# Designing a minibinder against a Chloroflexota serine hydrolase

The target is a class A beta-lactamase-related serine hydrolase from Chloroflexota, possibly one domain of the full protein.

Target sequence: MTSSAARVLSEPGLDALIAVAHSQLQRGWHTAAQLAVYRDSVRCLDLRIGERAPGVAMDDAARMLWFSATKPLTAICVLMLAERGRIDLDRPIAEVWPEFAQGGKQNCTPRHVLTHRGGFPVFPHDFDWSRIGDWQAVTAATAAIAASWEPGTALGYHPVTYGFALGELIRRVDGRDPRTFMHDELFVPLHMDVSLGVDADRLRDVVPLRAMSEVTFDDPEGTERRTSAMVDRFNAPATLMAQIPAANAIGTADALARFYAMLERGGTLDGVRILGSRTVREAMSLQASTDADRTTGFPSVLGLGMFVGPGFAPFDQPGVFGHSGQQSSVGYADPERGLAVAYVTNGLQEPVVVALRHAEIAAAIIAACDP

Starting binder: MEDPIDKLEKWIDKHESKFSKSQQKTGDKFLDLVEEIPDGGNPLNKLLIPHLVAFFVQFFMFSFNDDFV

All structures and effects on binding here come from computational prediction, and none has been measured.

## Helix 3 and the target helix

Candidate 1 swaps in A54→S, F59→L and M61→P, which is predicted to give a stronger binder. Binder position 54 shifts its contact from target P314 to A313. L59 gives up the phenylalanine's reach to target S324, Q327, V330 and H358, settling against V354 and A355. P61 keeps target T296 and F298 but lets go of F307. Smaller side chains may seat the end of helix 3 better, though no single substitution can take the credit. This becomes the current lead.

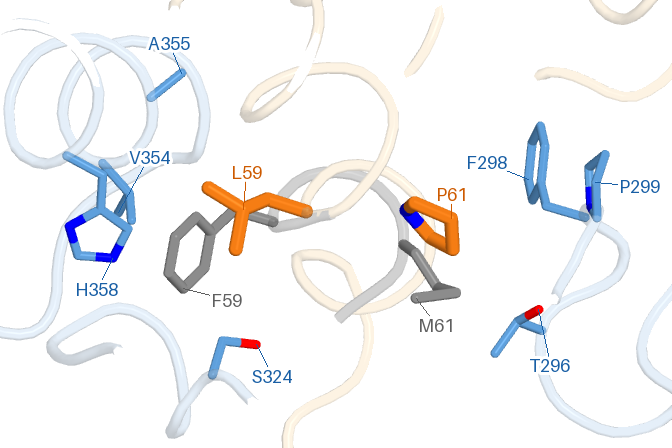
F59→L and M61→P near target T296, F298, V354 and A355, with old side chains gray, new ones orange and target residues blue. These views use one predicted model apiece and draw its polar contacts as dashes; the discussion ignores those that don't recur across predictions.

Candidate 2, L47→V, is a far weaker binder than the current lead by the model's reckoning, and it is dropped. Binder L47 lies against A363, I366 and A367 on a target helix, while the valine version has no reliable bound structure. Valine is shorter and less suited to helices, so it probably cannot cover this shallow patch.

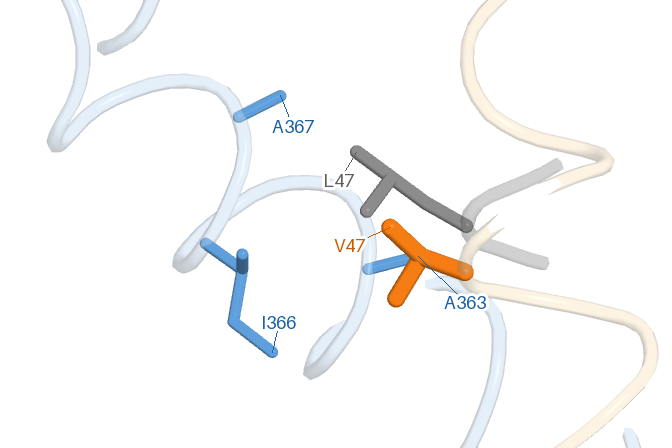
L47→V beside target A363, I366 and A367.

Candidate 3 bears H15→T and L52→F and is expected to stick much less well, so the lead stays. In the lead, H15 touches target F298 and P299, and L52 fits against target A355, L356 and A359. The variant cannot be placed with confidence, and either substitution could be responsible.

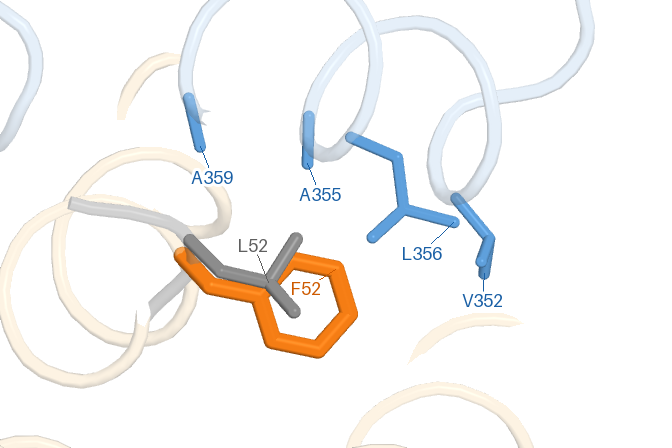
L52→F with target V352, A355, L356 and A359.

## The surface around target P351

Candidate 4 puts F64→N in the sequence, and predicted affinity falls sharply. Binder F64, in the tail after helix 3, rests on target P351; with asparagine there, no dependable complex emerges. Aromatic rings pair well with proline, and a small polar amide is probably a poor replacement. F64 is retained.

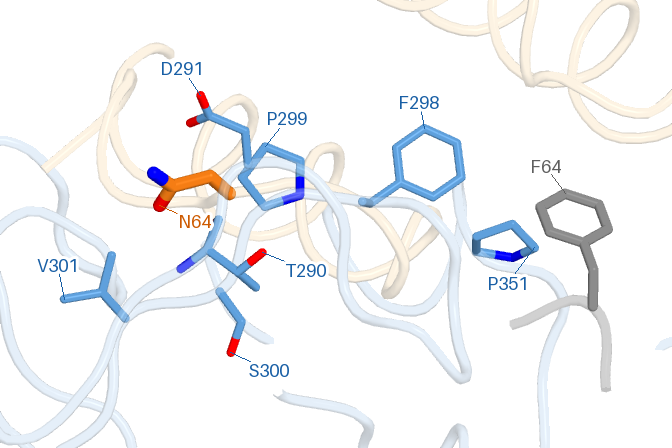
F64→N overlaid on the lead's pose, with target P351, F298 and P299 among the residues drawn.

Candidate 5, K7→G with L59→M, is likely a major setback and is discarded. The lead's K7 forms a salt bridge with target D316, and its L59 meets target V354 and A355. The variant's binding mode is uncertain. Glycine removes the charge and may loosen helix 1, but methionine's part cannot be separated out.

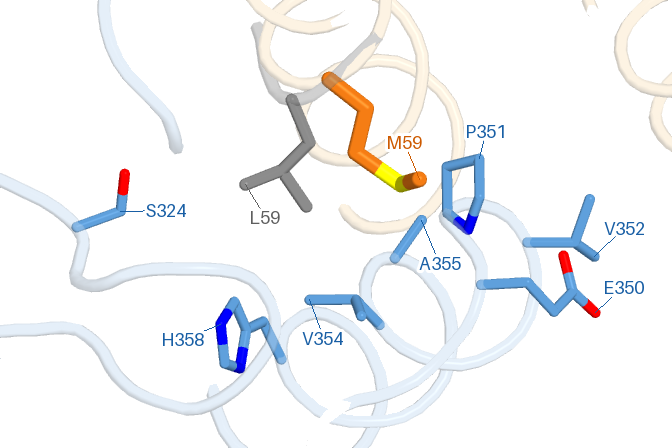
L59→M overlaid on the lead's pose, near target V354, A355 and H358.

## The middle of helix 3

Candidate 6 makes Q58→F, which is computed to benefit binding. The binder's glutamine lies along target G311, F312, A313 and F315, whereas phenylalanine contacts F307, F312 and S324. The gain belongs to this substitution alone, plausibly because the ring finds two aromatic partners. It is carried forward in the new lead.

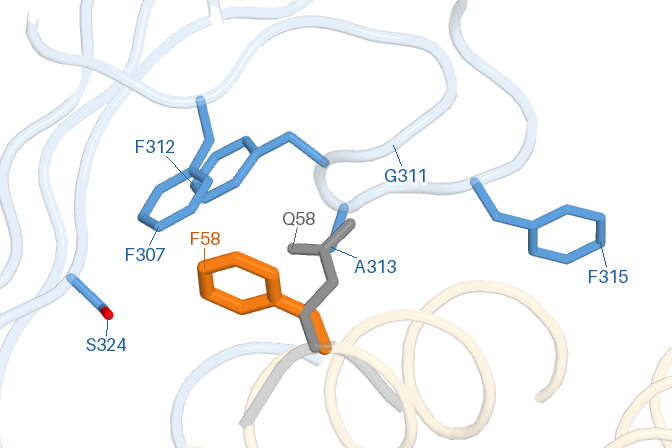
Q58→F among target F307, F312, F315 and S324.

Candidate 7 introduces L48→F, F55→W and F56→L, leaving a weaker binder in the prediction. Binder positions 48 and 56 keep their target partners, A359 and E360 for the first and A355 for the second. W55 adds target A313 and V330 to A355, H358 and A359. However, binder K29 loses its salt bridge to target E350, and binder F64 leaves P351. The extra bulk may shift the binder, and the set is not kept.

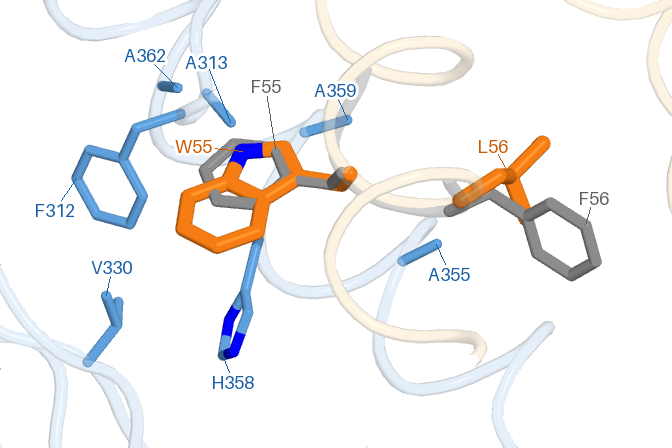
F55→W and F56→L near target A313, V330, A355, H358 and A359.

## Both ends of helix 3 and the tail

Candidate 8 combines L47→A, L52→V and V69→M, and the model rates it far below the current lead. It yields no trustworthy pose and is set aside. Both binder leucines shrink where they cover the target helix, echoing L47→V. Methionine also replaces a terminal valine that nestles among target F67, P159, M230, F234 and A247, with backbone hydrogen bonds to target S68 and Q326. Any of the three could hurt.

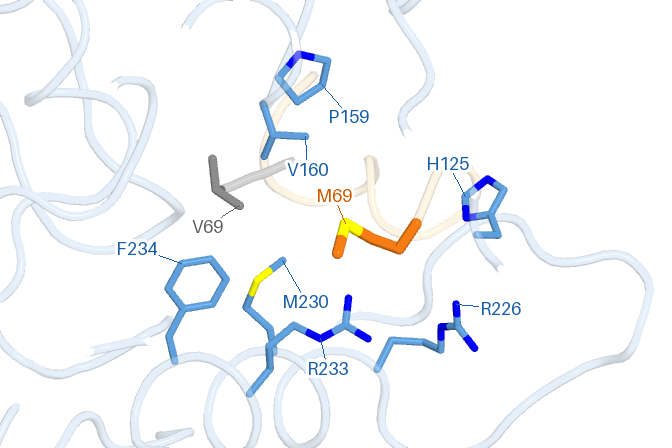
V69→M overlaid on the lead's pose, near target P159, M230 and F234.

Candidate 9, bearing Q23→Y, L44→I and F60→I, is predicted to hold the target much more weakly and is rejected. In the lead, Q23 only grazes target F298, L44 brushes target A363 and A367, and F60 sits against F298. Losing that aromatic pairing is a reasonable suspect, but without a convincing structure the cause stays open.

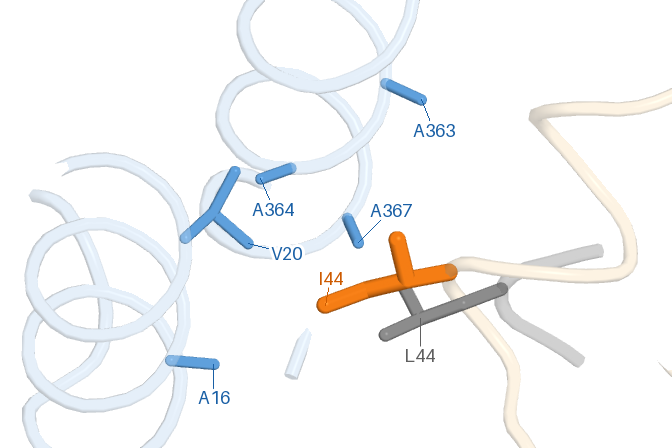
L44→I near target A363, A364 and A367.

Candidate 10 has H51→A, L52→Y and F68→L, and computed affinity is much lower, so the lead is unchanged. The lead's H51 contacts target A359, A362 and I366, its L52 lies alongside on the same helix, and its F68 contacts target Y157, P159, T295 and T296. The variant has no well-defined placement to show which loss matters.

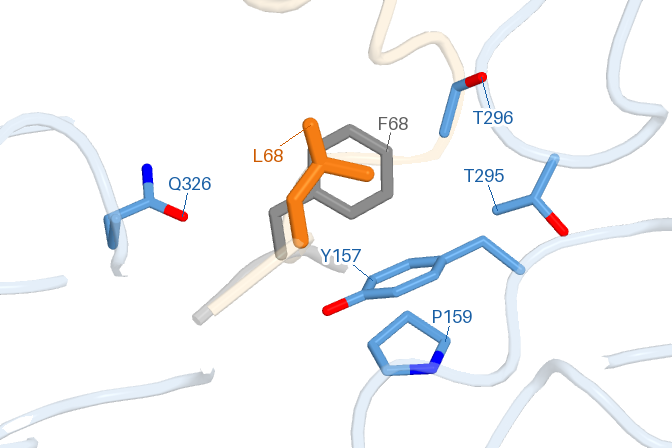
F68→L with target Y157, P159, T295 and T296.

## The tail and the target loops

Candidate 11, K7→R with D66→P, is likely an improvement and becomes the current lead. At this stage neither lysine nor arginine at binder position 7 holds a lasting target contact. Where D66 touches only target F217, P66 also reaches R225 and M230. Binder D67 gains a salt bridge to R225, although V69 loses its backbone hydrogen bond to target Q326. Proline may steady the tail in a useful shape, but it is not tested without K7→R.

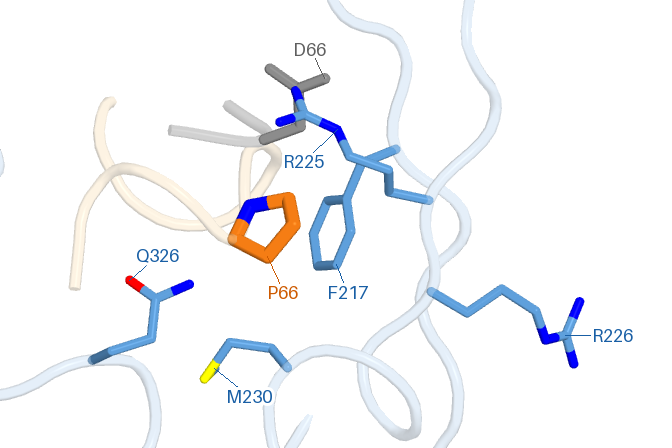
D66→P beside target F217, R225 and M230.

Candidate 12 revisits H51→A and F68→L, and in the model they are about inconsequential for binding. Binder A51 keeps only target A359, losing P314, A362 and I366. Binder L68 keeps target Y157 and P159 but loses T295, T296 and the backbone hydrogen bond to Y157, while P66 gains one to target Q326. The pair is not adopted. Its tolerance points to L52→Y as the trouble in candidate 10, though the lead has changed since then.

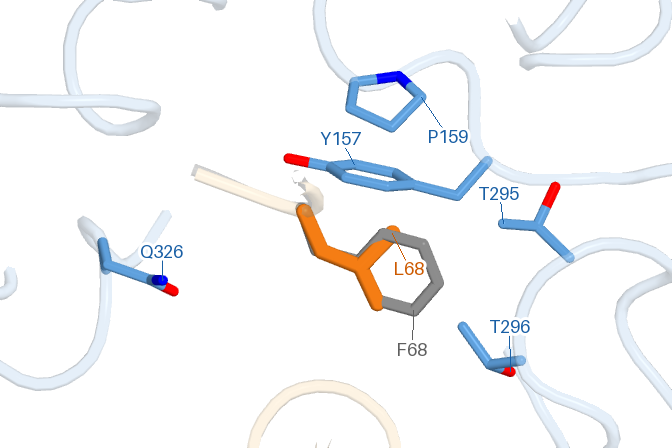
F68→L against target Y157 and P159, with T295, T296 and Q326 also drawn.

Candidate 13 swaps in T26→S, L59→Y and F68→Y, which is expected to weaken binding, and it goes no further. Binder S26 only skims target P351, where threonine makes firmer contact. Y59 hydrogen-bonds to target H358 and the S329 backbone but leaves A355. Y68 hydrogen-bonds to the target T295 backbone but leaves P159. These polar bonds may not repay the lost packing and the cost of taking hydroxyls out of water.

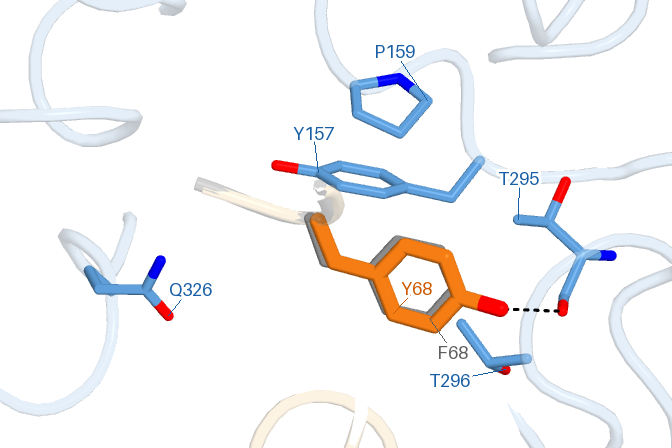
F68→Y near target Y157, P159 and T295.

Candidate 14, F62→V with P66→L, is a much weaker binder by the model's estimate and is dropped. Binder F62 spans target Y157, T296 and F307, but valine hardly reaches even T296. L66 trades target F217 and M230 for R226 and T227, keeping R225, and binder F68 slips off P159 and T295. Lost aromatic packing and a looser tail could both contribute.

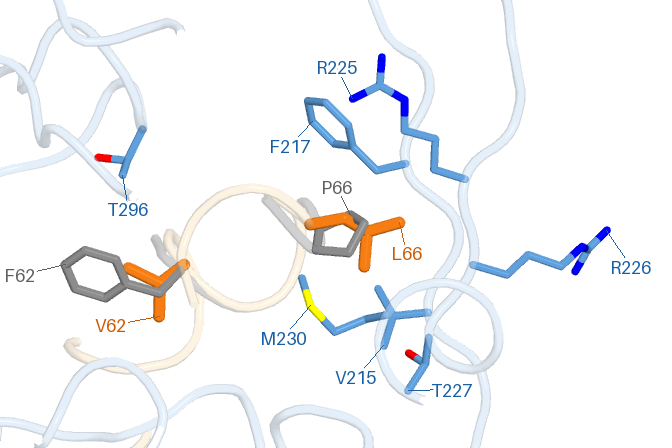
P66→L and F62→V with target F217, R225, R226, T227, M230 and T296.

## The faces of helix 3

Candidate 15 bears L52→Y, L59→F and P61→L and is predicted to stick far less well, so it is not kept. It has no credible bound pose. The lead's L52 and L59 flank target A355, and its P61 meets target T296 and F298. F59 is compatible with a bound pose in the starting design, which makes the other two more suspect. Every candidate altering L52 fares badly, though always with other substitutions present.

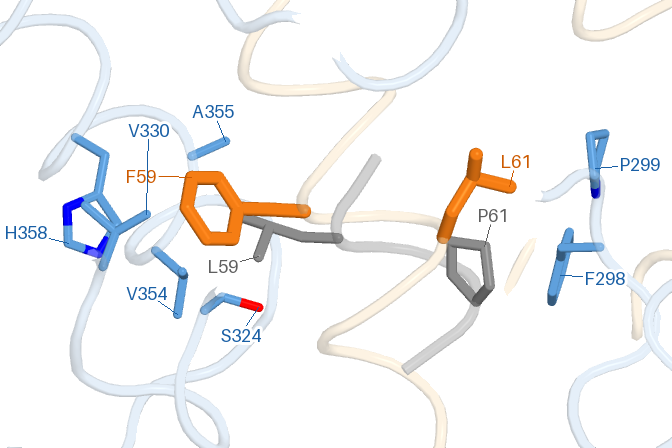
L59→F and P61→L near target F298, V354, A355 and H358.

Candidate 16 puts in P50→D, and predicted affinity is essentially unchanged. Neither residue at this binder position makes a stable target contact, which probably explains the tolerance. Binder V69 regains its backbone hydrogen bond to target Q326, while L44 and L47 lose target A363 and A367, respectively. The lead keeps P50.

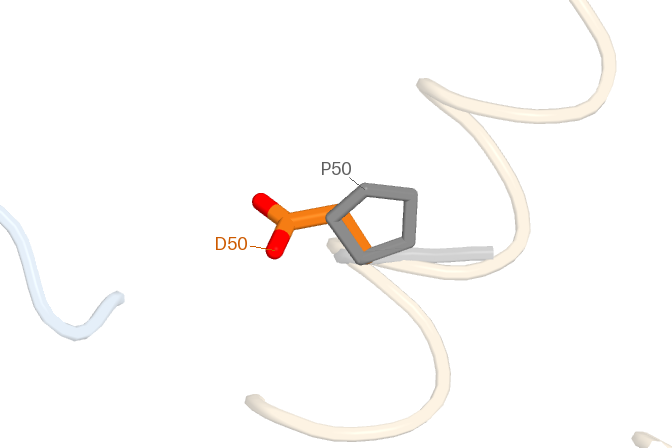
P50→D, with no target residue close enough to draw.

## What this target wants

The best design is candidate 11, carrying K7→R, A54→S, Q58→F, F59→L, M61→P and D66→P. It is predicted to bind far better than the start, with a confidently modelled interface.

Final binder: MEDPIDRLEKWIDKHESKFSKSQQKTGDKFLDLVEEIPDGGNPLNKLLIPHLVSFFVFLFPFSFNPDFV

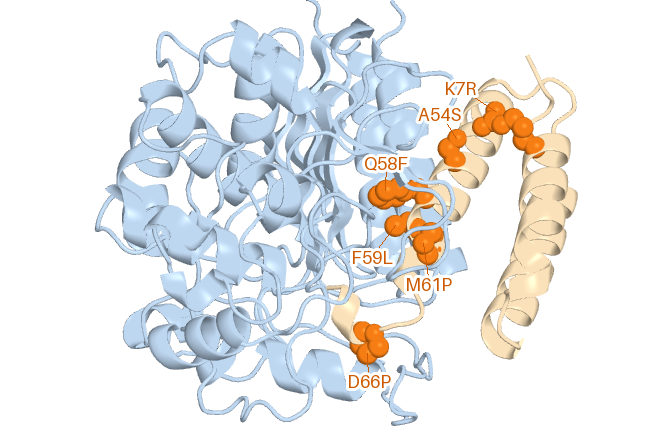
The final complex, with the target pale blue, the binder pale orange and side chains that differ from the start as orange spheres.

The predictions favor a hydrophobic helix 3 laid along the target's alanine-rich helix from V354 to A367. Binder position 47 wants leucine's reach, and leucine is the safest choice at 52 and 59, with phenylalanine at 55. They also favor aromatic rings at binder 58, against target F307 and F312, and at 64, against target P351. Binder F60 and F62 look worth keeping for target F298 and Y157, although neither is tested alone.

In the tail, the favored design has P66 against target F217 and M230, D67 paired with target R225, and V69 in its hydrophobic pocket. Binder positions 50, 51 and 68 appear more forgiving. The predictions argue against shortening L47 or putting a small polar residue at 64, and more tentatively against altering L52, enlarging the helix 3 face, or trading nonpolar packing for extra hydrogen bonds.